A nanobody against a LysR family transcriptional regulator

The target, a LysR family transcriptional regulator from Gammaproteobacteria, possibly a single domain of it: MKLNELLAFVTVVETGNITLAAERLNRVQSSISHRIRSLESSLDATLLDRKNDGCIPTEQGKILYEYALKMLNLADDCKHNITFQKDAD

The starting nanobody: QVQLVESGGSLVQPGGSLRLSCAASGRISEVYVMGWFRQAPGKEREFVAAISRITGVTNYADSAKGRFTLSRDNTKNTVYLQMNSLKPDDTAVYYCAASTTSYFDLRVSDVAYWGQGTQVTVSS

We number each chain sequentially, without an antibody scheme. Every structure and effect we discuss is a computer prediction, not a measurement.

The site lies on the target's helices. Val10, Thr11, Glu14 and Arg24 face the nanobody's CDR2 loop, while a stretch from Tyr65 to His80 meets all three CDRs and a little framework. Each step edits the nanobody and is compared with the reference, the best design so far.

We begin with Y32E, I54D and V57I. In CDR1, Tyr32 rests on the target's Leu69 and Asn73; in CDR2, Ile54 touches the target's Leu72, Asn73 and Asp76, and Val57 its Glu14 and Thr15. Predicted affinity is lower, and no reliable pose emerges. Putting acids against leucines and near Asp76 may be costly, though the edits cannot be separated.

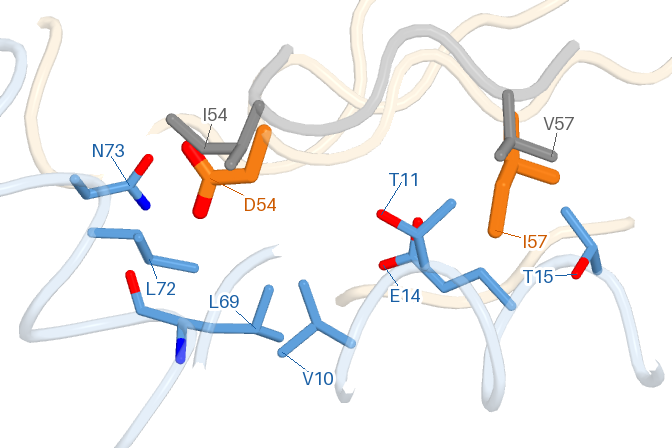
I54D and V57I laid onto the earlier pose near target Glu14, Leu72 and Asn73, with old side chains gray, new ones orange and target residues blue. These views use one predicted model apiece and draw its polar contacts as dashes; the description keeps to bonds found in a majority of the models.

Next is G56E, in CDR2, where the glycine backbone hydrogen-bonds to the target's Arg24. The edit is predicted to be harmless, with no real gain, so the reference stays. Glu56 only grazes Arg24, and the salt bridge we might imagine does not appear. Elsewhere, binder Thr75 picks up target Phe84, while Tyr32 loses target Leu69.

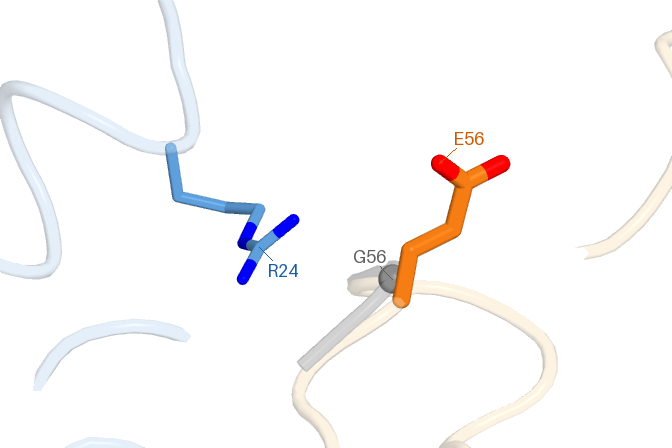
G56E beside the target's Arg24.

Now consider T55R. Thr55, in CDR2, sits against the target's Val10, Thr11 and Glu14 and hydrogen-bonds to that glutamate. The variant is expected to be a weaker binder, and its placement is uncertain. Arginine complements Glu14 in charge, but is probably too long for this niche.

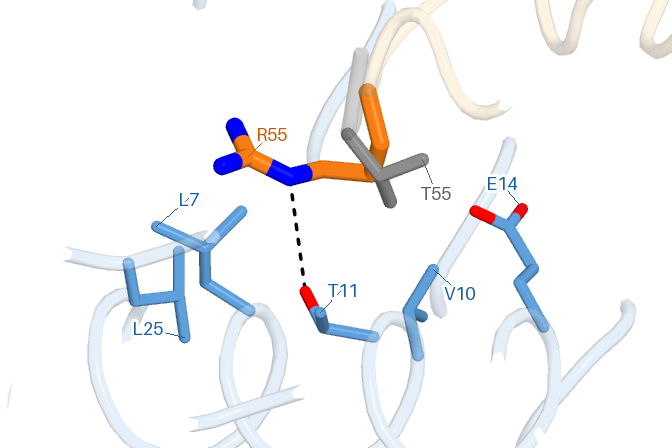
T55R among target Leu7, Val10, Thr11 and Glu14.

Y32L and I54W come together, replacing the ring on the target's Leu69 and Asn73 and the isoleucine on its Leu72, Asn73 and Asp76. The pair is predicted to be harmful. With no dependable pose, we can only suspect that shape matters as well as hydrophobicity: leucine lacks a flat face, and tryptophan needs much more room.

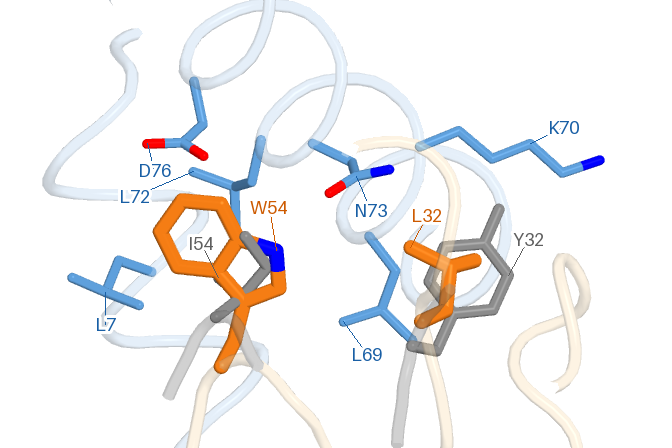
I54W and Y32L near target Leu69, Leu72, Asn73 and Asp76.

Moving to CDR3, S102E replaces a serine that touches the target's Tyr65. Here predicted affinity is lower, and the complex no longer settles convincingly. A new carboxylate may be unwelcome so near the target's Glu66.

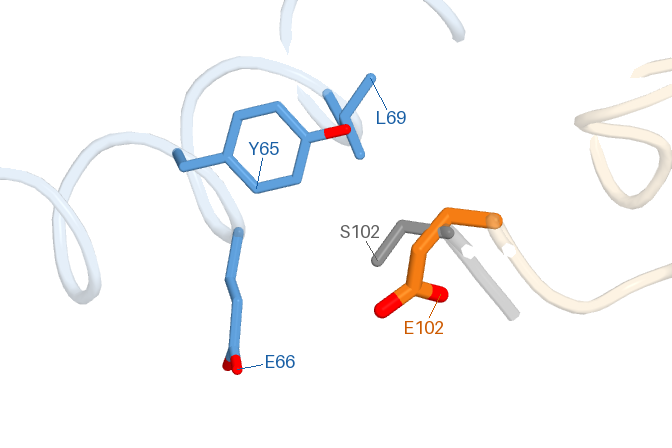
S102E with target Tyr65, Glu66 and Leu69.

The next step combines V57E and S102T. The valine lies against the target's Glu14 and Thr15, the serine against its Tyr65. We get what is expected to be a weaker binder, without a trustworthy pose. Repulsion between Glu57 and target Glu14 is plausible, but the threonine could also contribute.

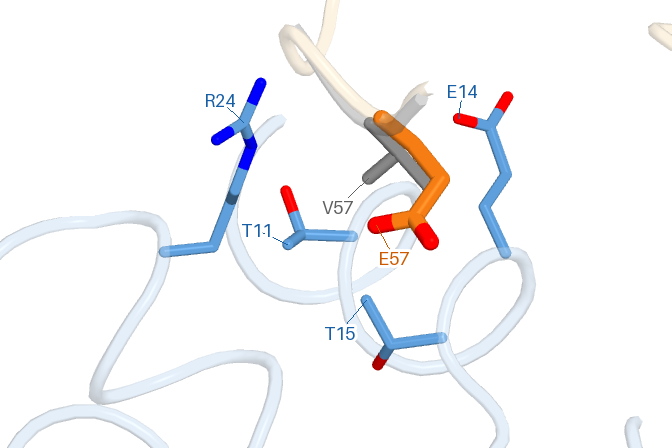
V57E near target Glu14, Thr15 and Arg24.

With T55Q we return to the threonine that touches the target's Val10 and Thr11 and bonds to its Glu14. This edit is predicted to be harmful, and the docking becomes uncertain. Glutamine can donate a hydrogen bond, but its extra length probably puts the donor in the wrong place.

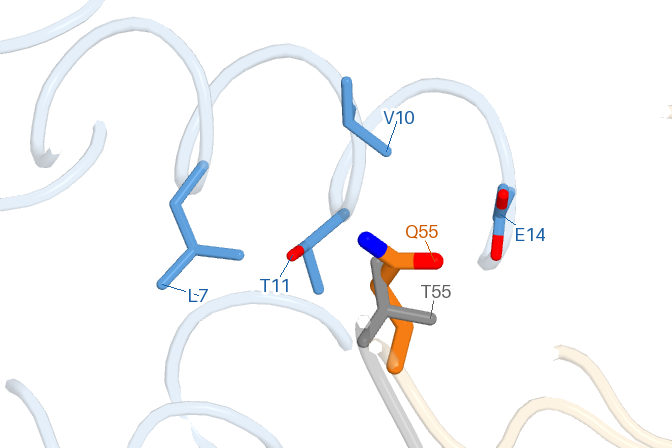
T55Q facing target Val10, Thr11 and Glu14.

T55I exchanges that same Glu14-bonding threonine for another branched side chain. Predicted affinity is lower, again with no clear pose. Isoleucine is larger and has no hydroxyl. Taken with arginine and glutamine, it suggests that this spot needs both compactness and a well-placed donor.

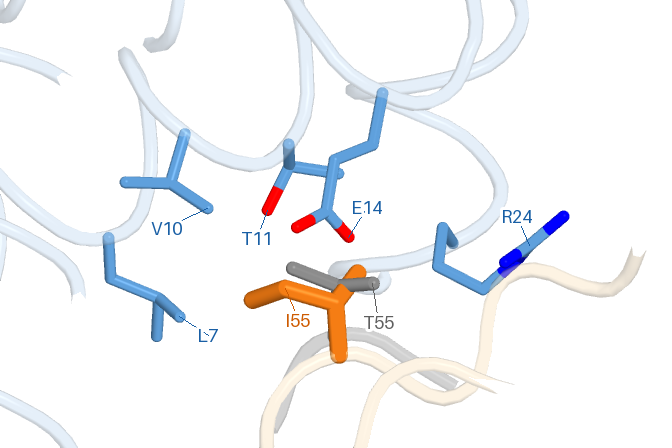
T55I with target Val10, Thr11, Glu14 and Arg24.

Now take S29F and S52Q. Ser29, in CDR1, touches the target's Asp77 and makes a backbone hydrogen bond to its Asn73; Ser52, in CDR2, hydrogen-bonds to its Glu14. The result is expected to be a stronger binder, and both edits enter the reference. Phe29 keeps the serine's contacts, while Gln52 both bonds to Glu14 and lies against it. Larger side chains may bury more surface, though we cannot say which edit matters.

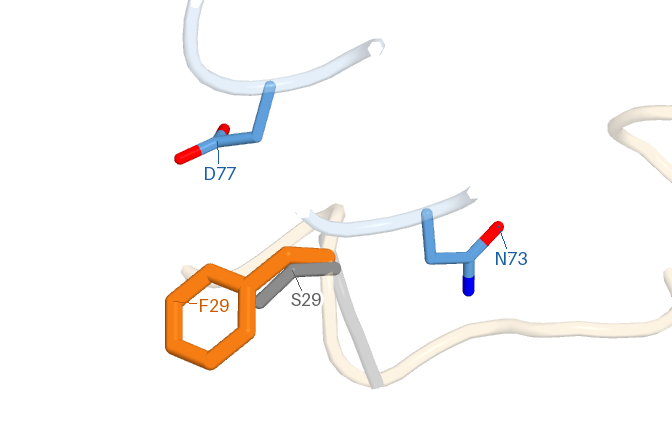
S29F beside target Asn73 and Asp77.

Q52M then replaces the glutamine that bonds to and rests on the target's Glu14. Predicted affinity is about the same, and we keep Gln52. Methionine gives up the hydrogen bond, stays against Glu14 and reaches the target's Leu69, so added packing may offset the lost polar contact.

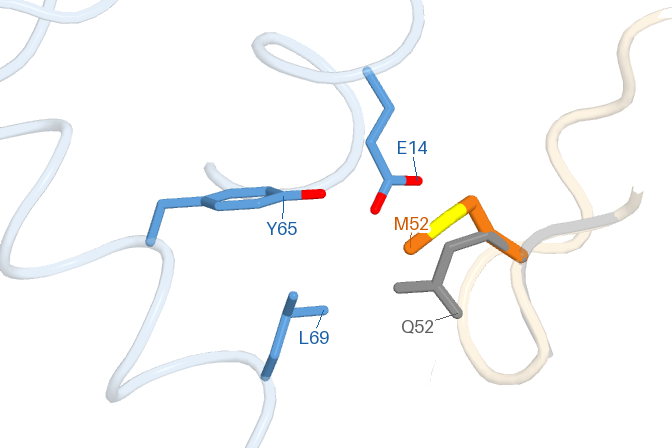
Q52M among target Glu14, Tyr65 and Leu69.

Our next edits are Y32F, V57T and S102F. In the reference, Tyr32 covers the target's Leu69, Lys70 and Asn73, Val57 touches its Glu14, Thr15 and Arg24, and Ser102 meets its Tyr65. Together they are predicted to be helpful, and all three are carried forward.

Phe32 keeps the tyrosine's partners. Thr57, shaped like valine but bearing a hydroxyl, hydrogen-bonds to Glu14 and Arg24, and Phe102 lies on target Glu66 and Leu69. Phe29 also reaches target Leu74 and the Thr55 backbone bonds to Arg24, although Gln52, Ile54 and Thr55 each shed some packing. The new bonds and the extra cover over Leu69 probably outweigh those losses.

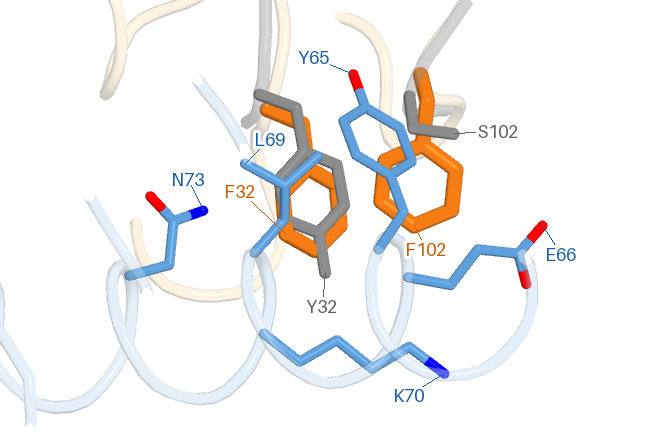
Y32F and S102F around target Glu66, Leu69, Lys70 and Asn73.

F29G, G56S and T57N follow. Phe29 rests on the target's Leu74 and Asp77 with its backbone bonded to Asn73, Gly56 now only brushes the target's Arg24, and Thr57 bonds to its Glu14 and Arg24. Predicted affinity is much lower. Gly29 retains just the backbone bond, Ser56 finds no lasting partner, and Asn57 holds Arg24 but loses Glu14. Thr55 also lets go of target Val10 and Arg24. The damage may be spread over both loops.

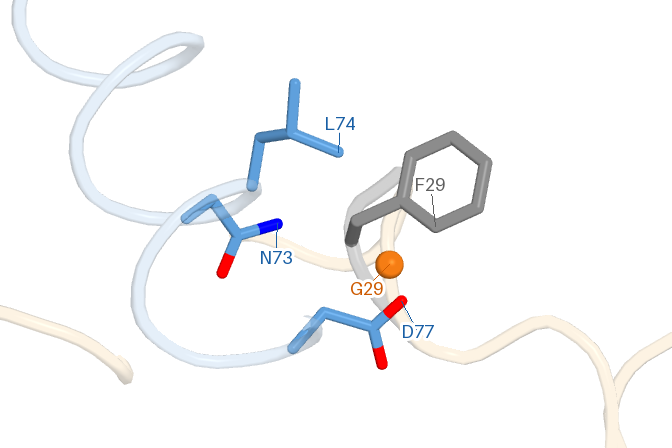
F29G near target Asn73, Leu74 and Asp77.

T57V and F102S restore two starting residues, replacing the threonine bonded to the target's Glu14 and Arg24 and the ring on its Glu66 and Leu69. This version is expected to be a weaker binder. Val57 touches the same partners without hydrogen bonds; Ser102 returns to target Tyr65 and bonds to Glu66, but leaves Leu69. Since Phe32 is still present, Thr57, Phe102 or both evidently contribute to the earlier gain.

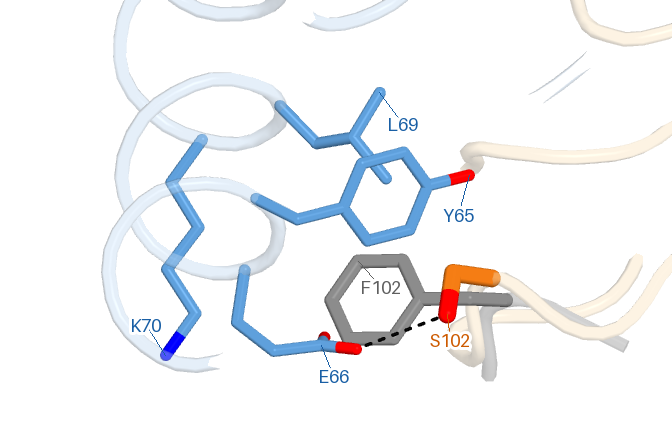
F102S with target Tyr65, Glu66, Leu69 and Lys70.

Consider F32Y, T55V and F104Y. Phe32 covers the target's Leu69, Lys70 and Asn73. Thr55 touches its Val10 and bonds to Glu14 and, through the backbone, Arg24. Phe104, in CDR3, leans on that same Glu14. The set is predicted to be very harmful, leaving no credible pose. Valine's missing hydroxyl is a natural suspect, especially as Tyr32 was accommodated earlier, but nothing isolates it.

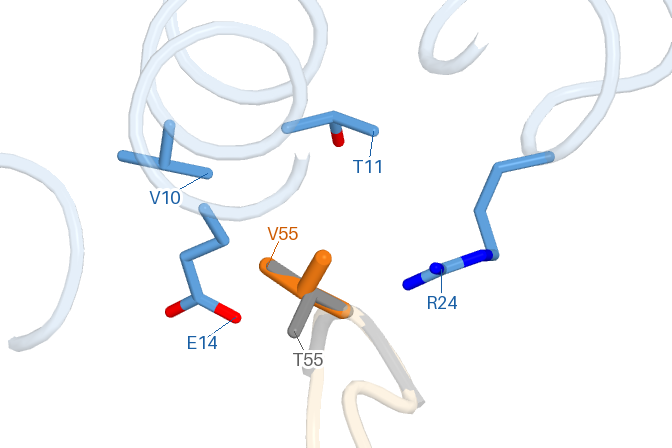
T55V near target Val10, Thr11, Glu14 and Arg24.

F32N, on its own, replaces the ring lying across the target's Leu69, Lys70 and Asn73. Predicted affinity is lower. Asn32 hardly reaches Leu69 and Asn73, and although Gln52 now touches Leu69, that is not enough. A small polar side chain apparently cannot replace the ring's broad surface.

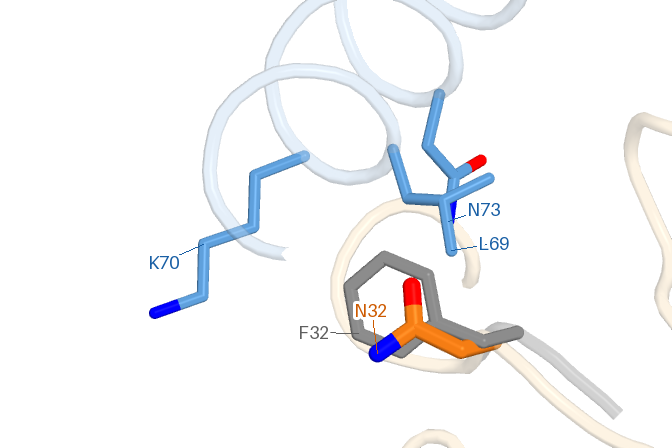
F32N opposite target Leu69, Lys70 and Asn73.

Then we have F32W, T55P and F102L. These alter the ring on the target's Leu69, Lys70 and Asn73, the threonine bonded to its Glu14 and Arg24, and the ring on its Glu66 and Leu69. The variant is expected to be a far weaker binder and cannot be placed with confidence. Proline removes the hydroxyl and constrains the loop, though either ring replacement could share the blame.

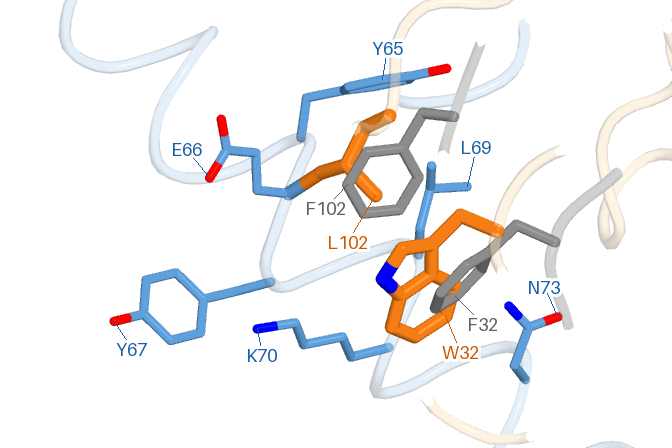
F102L and F32W around target Glu66, Leu69, Lys70 and Asn73.

Another step joins I28L, F32W and T55S. Ile28, in CDR1, only skims the target's Asn73 and Asp77, Phe32 covers its Leu69, Lys70 and Asn73, and Thr55 meets its Val10, Glu14 and Arg24. Predicted affinity is much lower, with no reliable pose. Serine keeps a hydroxyl, so perhaps threonine's methyl group matters too, or tryptophan is too bulky at position 32. We cannot tell these apart.

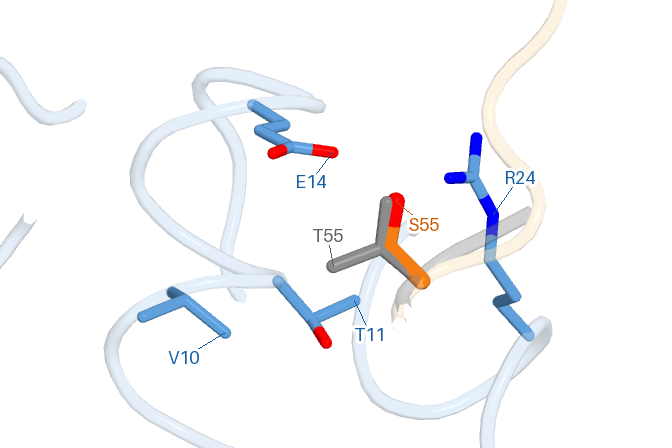
T55S laid onto the earlier pose, with target Val10, Thr11, Glu14 and Arg24.

F104L changes the CDR3 phenylalanine that leans on the target's Glu14. It is predicted to be helpful, and the variant becomes the reference. Leu104 makes no persistent target contact, but Gln52 now lies against target Glu14 and Leu69, and Phe102 reaches target Lys70. The benefit seems indirect, with a smaller side chain perhaps letting its neighbours settle closer.

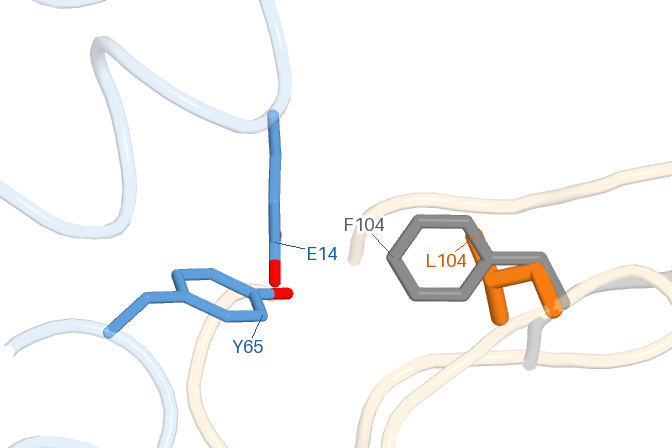
F104L near target Glu14 and Tyr65.

Now we pair F32N with T57V, replacing the ring on the target's Leu69, Lys70 and Asn73 and the threonine bonded to its Glu14 and Arg24. Together these are predicted to be very harmful, and no convincing pose remains. The loss exceeds that of F32N alone, which suggests Thr57's hydrogen bonds matter, although the reference has changed in between.

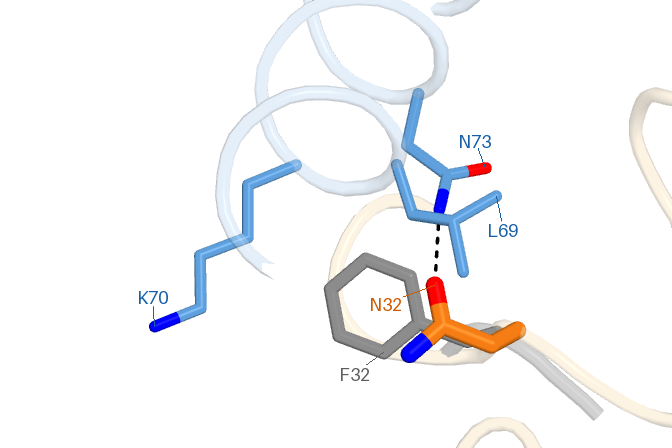
F32N beside target Leu69, Lys70 and Asn73.

The best design overall carries S29F, Y32F, S52Q, V57T, S102F and F104L. Its predicted affinity is much higher than that of the start, though confidence in the modelled interface is only moderate.

Its sequence: QVQLVESGGSLVQPGGSLRLSCAASGRIFEVFVMGWFRQAPGKEREFVAAIQRITGTTNYADSAKGRFTLSRDNTKNTVYLQMNSLKPDDTAVYYCAASTTFYLDLRVSDVAYWGQGTQVTVSS

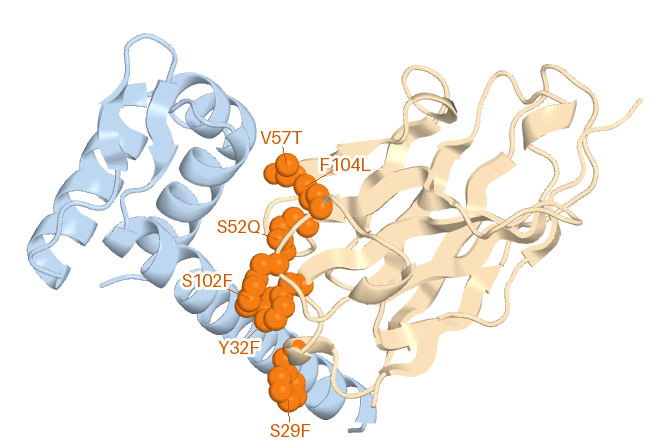
The whole final complex, with the target pale blue, the binder pale orange and side chains that differ from the start as orange spheres.

So what does this target want? Around its Glu14 and Arg24, the predictions favor compact hydrogen-bonding side chains: threonine at binder position 55, where every variant with a replacement fared worse, and probably threonine at 57. Position 52 accepts glutamine or methionine, long enough to lie against Glu14 and Leu69.

Along the target's Glu66 to Asp77, they favor aromatic cover, with phenylalanine at binder positions 29, 32 and 102, although only position 32 has its ring removed in a single edit. Ile54 rests on target Leu72 and Asn73, and leucine is preferred to phenylalanine at 104. The unedited binder residues Arg53, bonded to target Asn73 and salt-bridged to Asp76, Tyr103, on target Tyr65 and Glu66, and Asn77, bonded to target His80, also support the modelled interface.

The predictions argue against bulk or a missing hydroxyl at binder position 55, a small polar residue at 32 and an acid at 102. Less certainly, since those edits came in groups, they also discourage acids at 32, 54 and 57 and tryptophan at 32 or 54.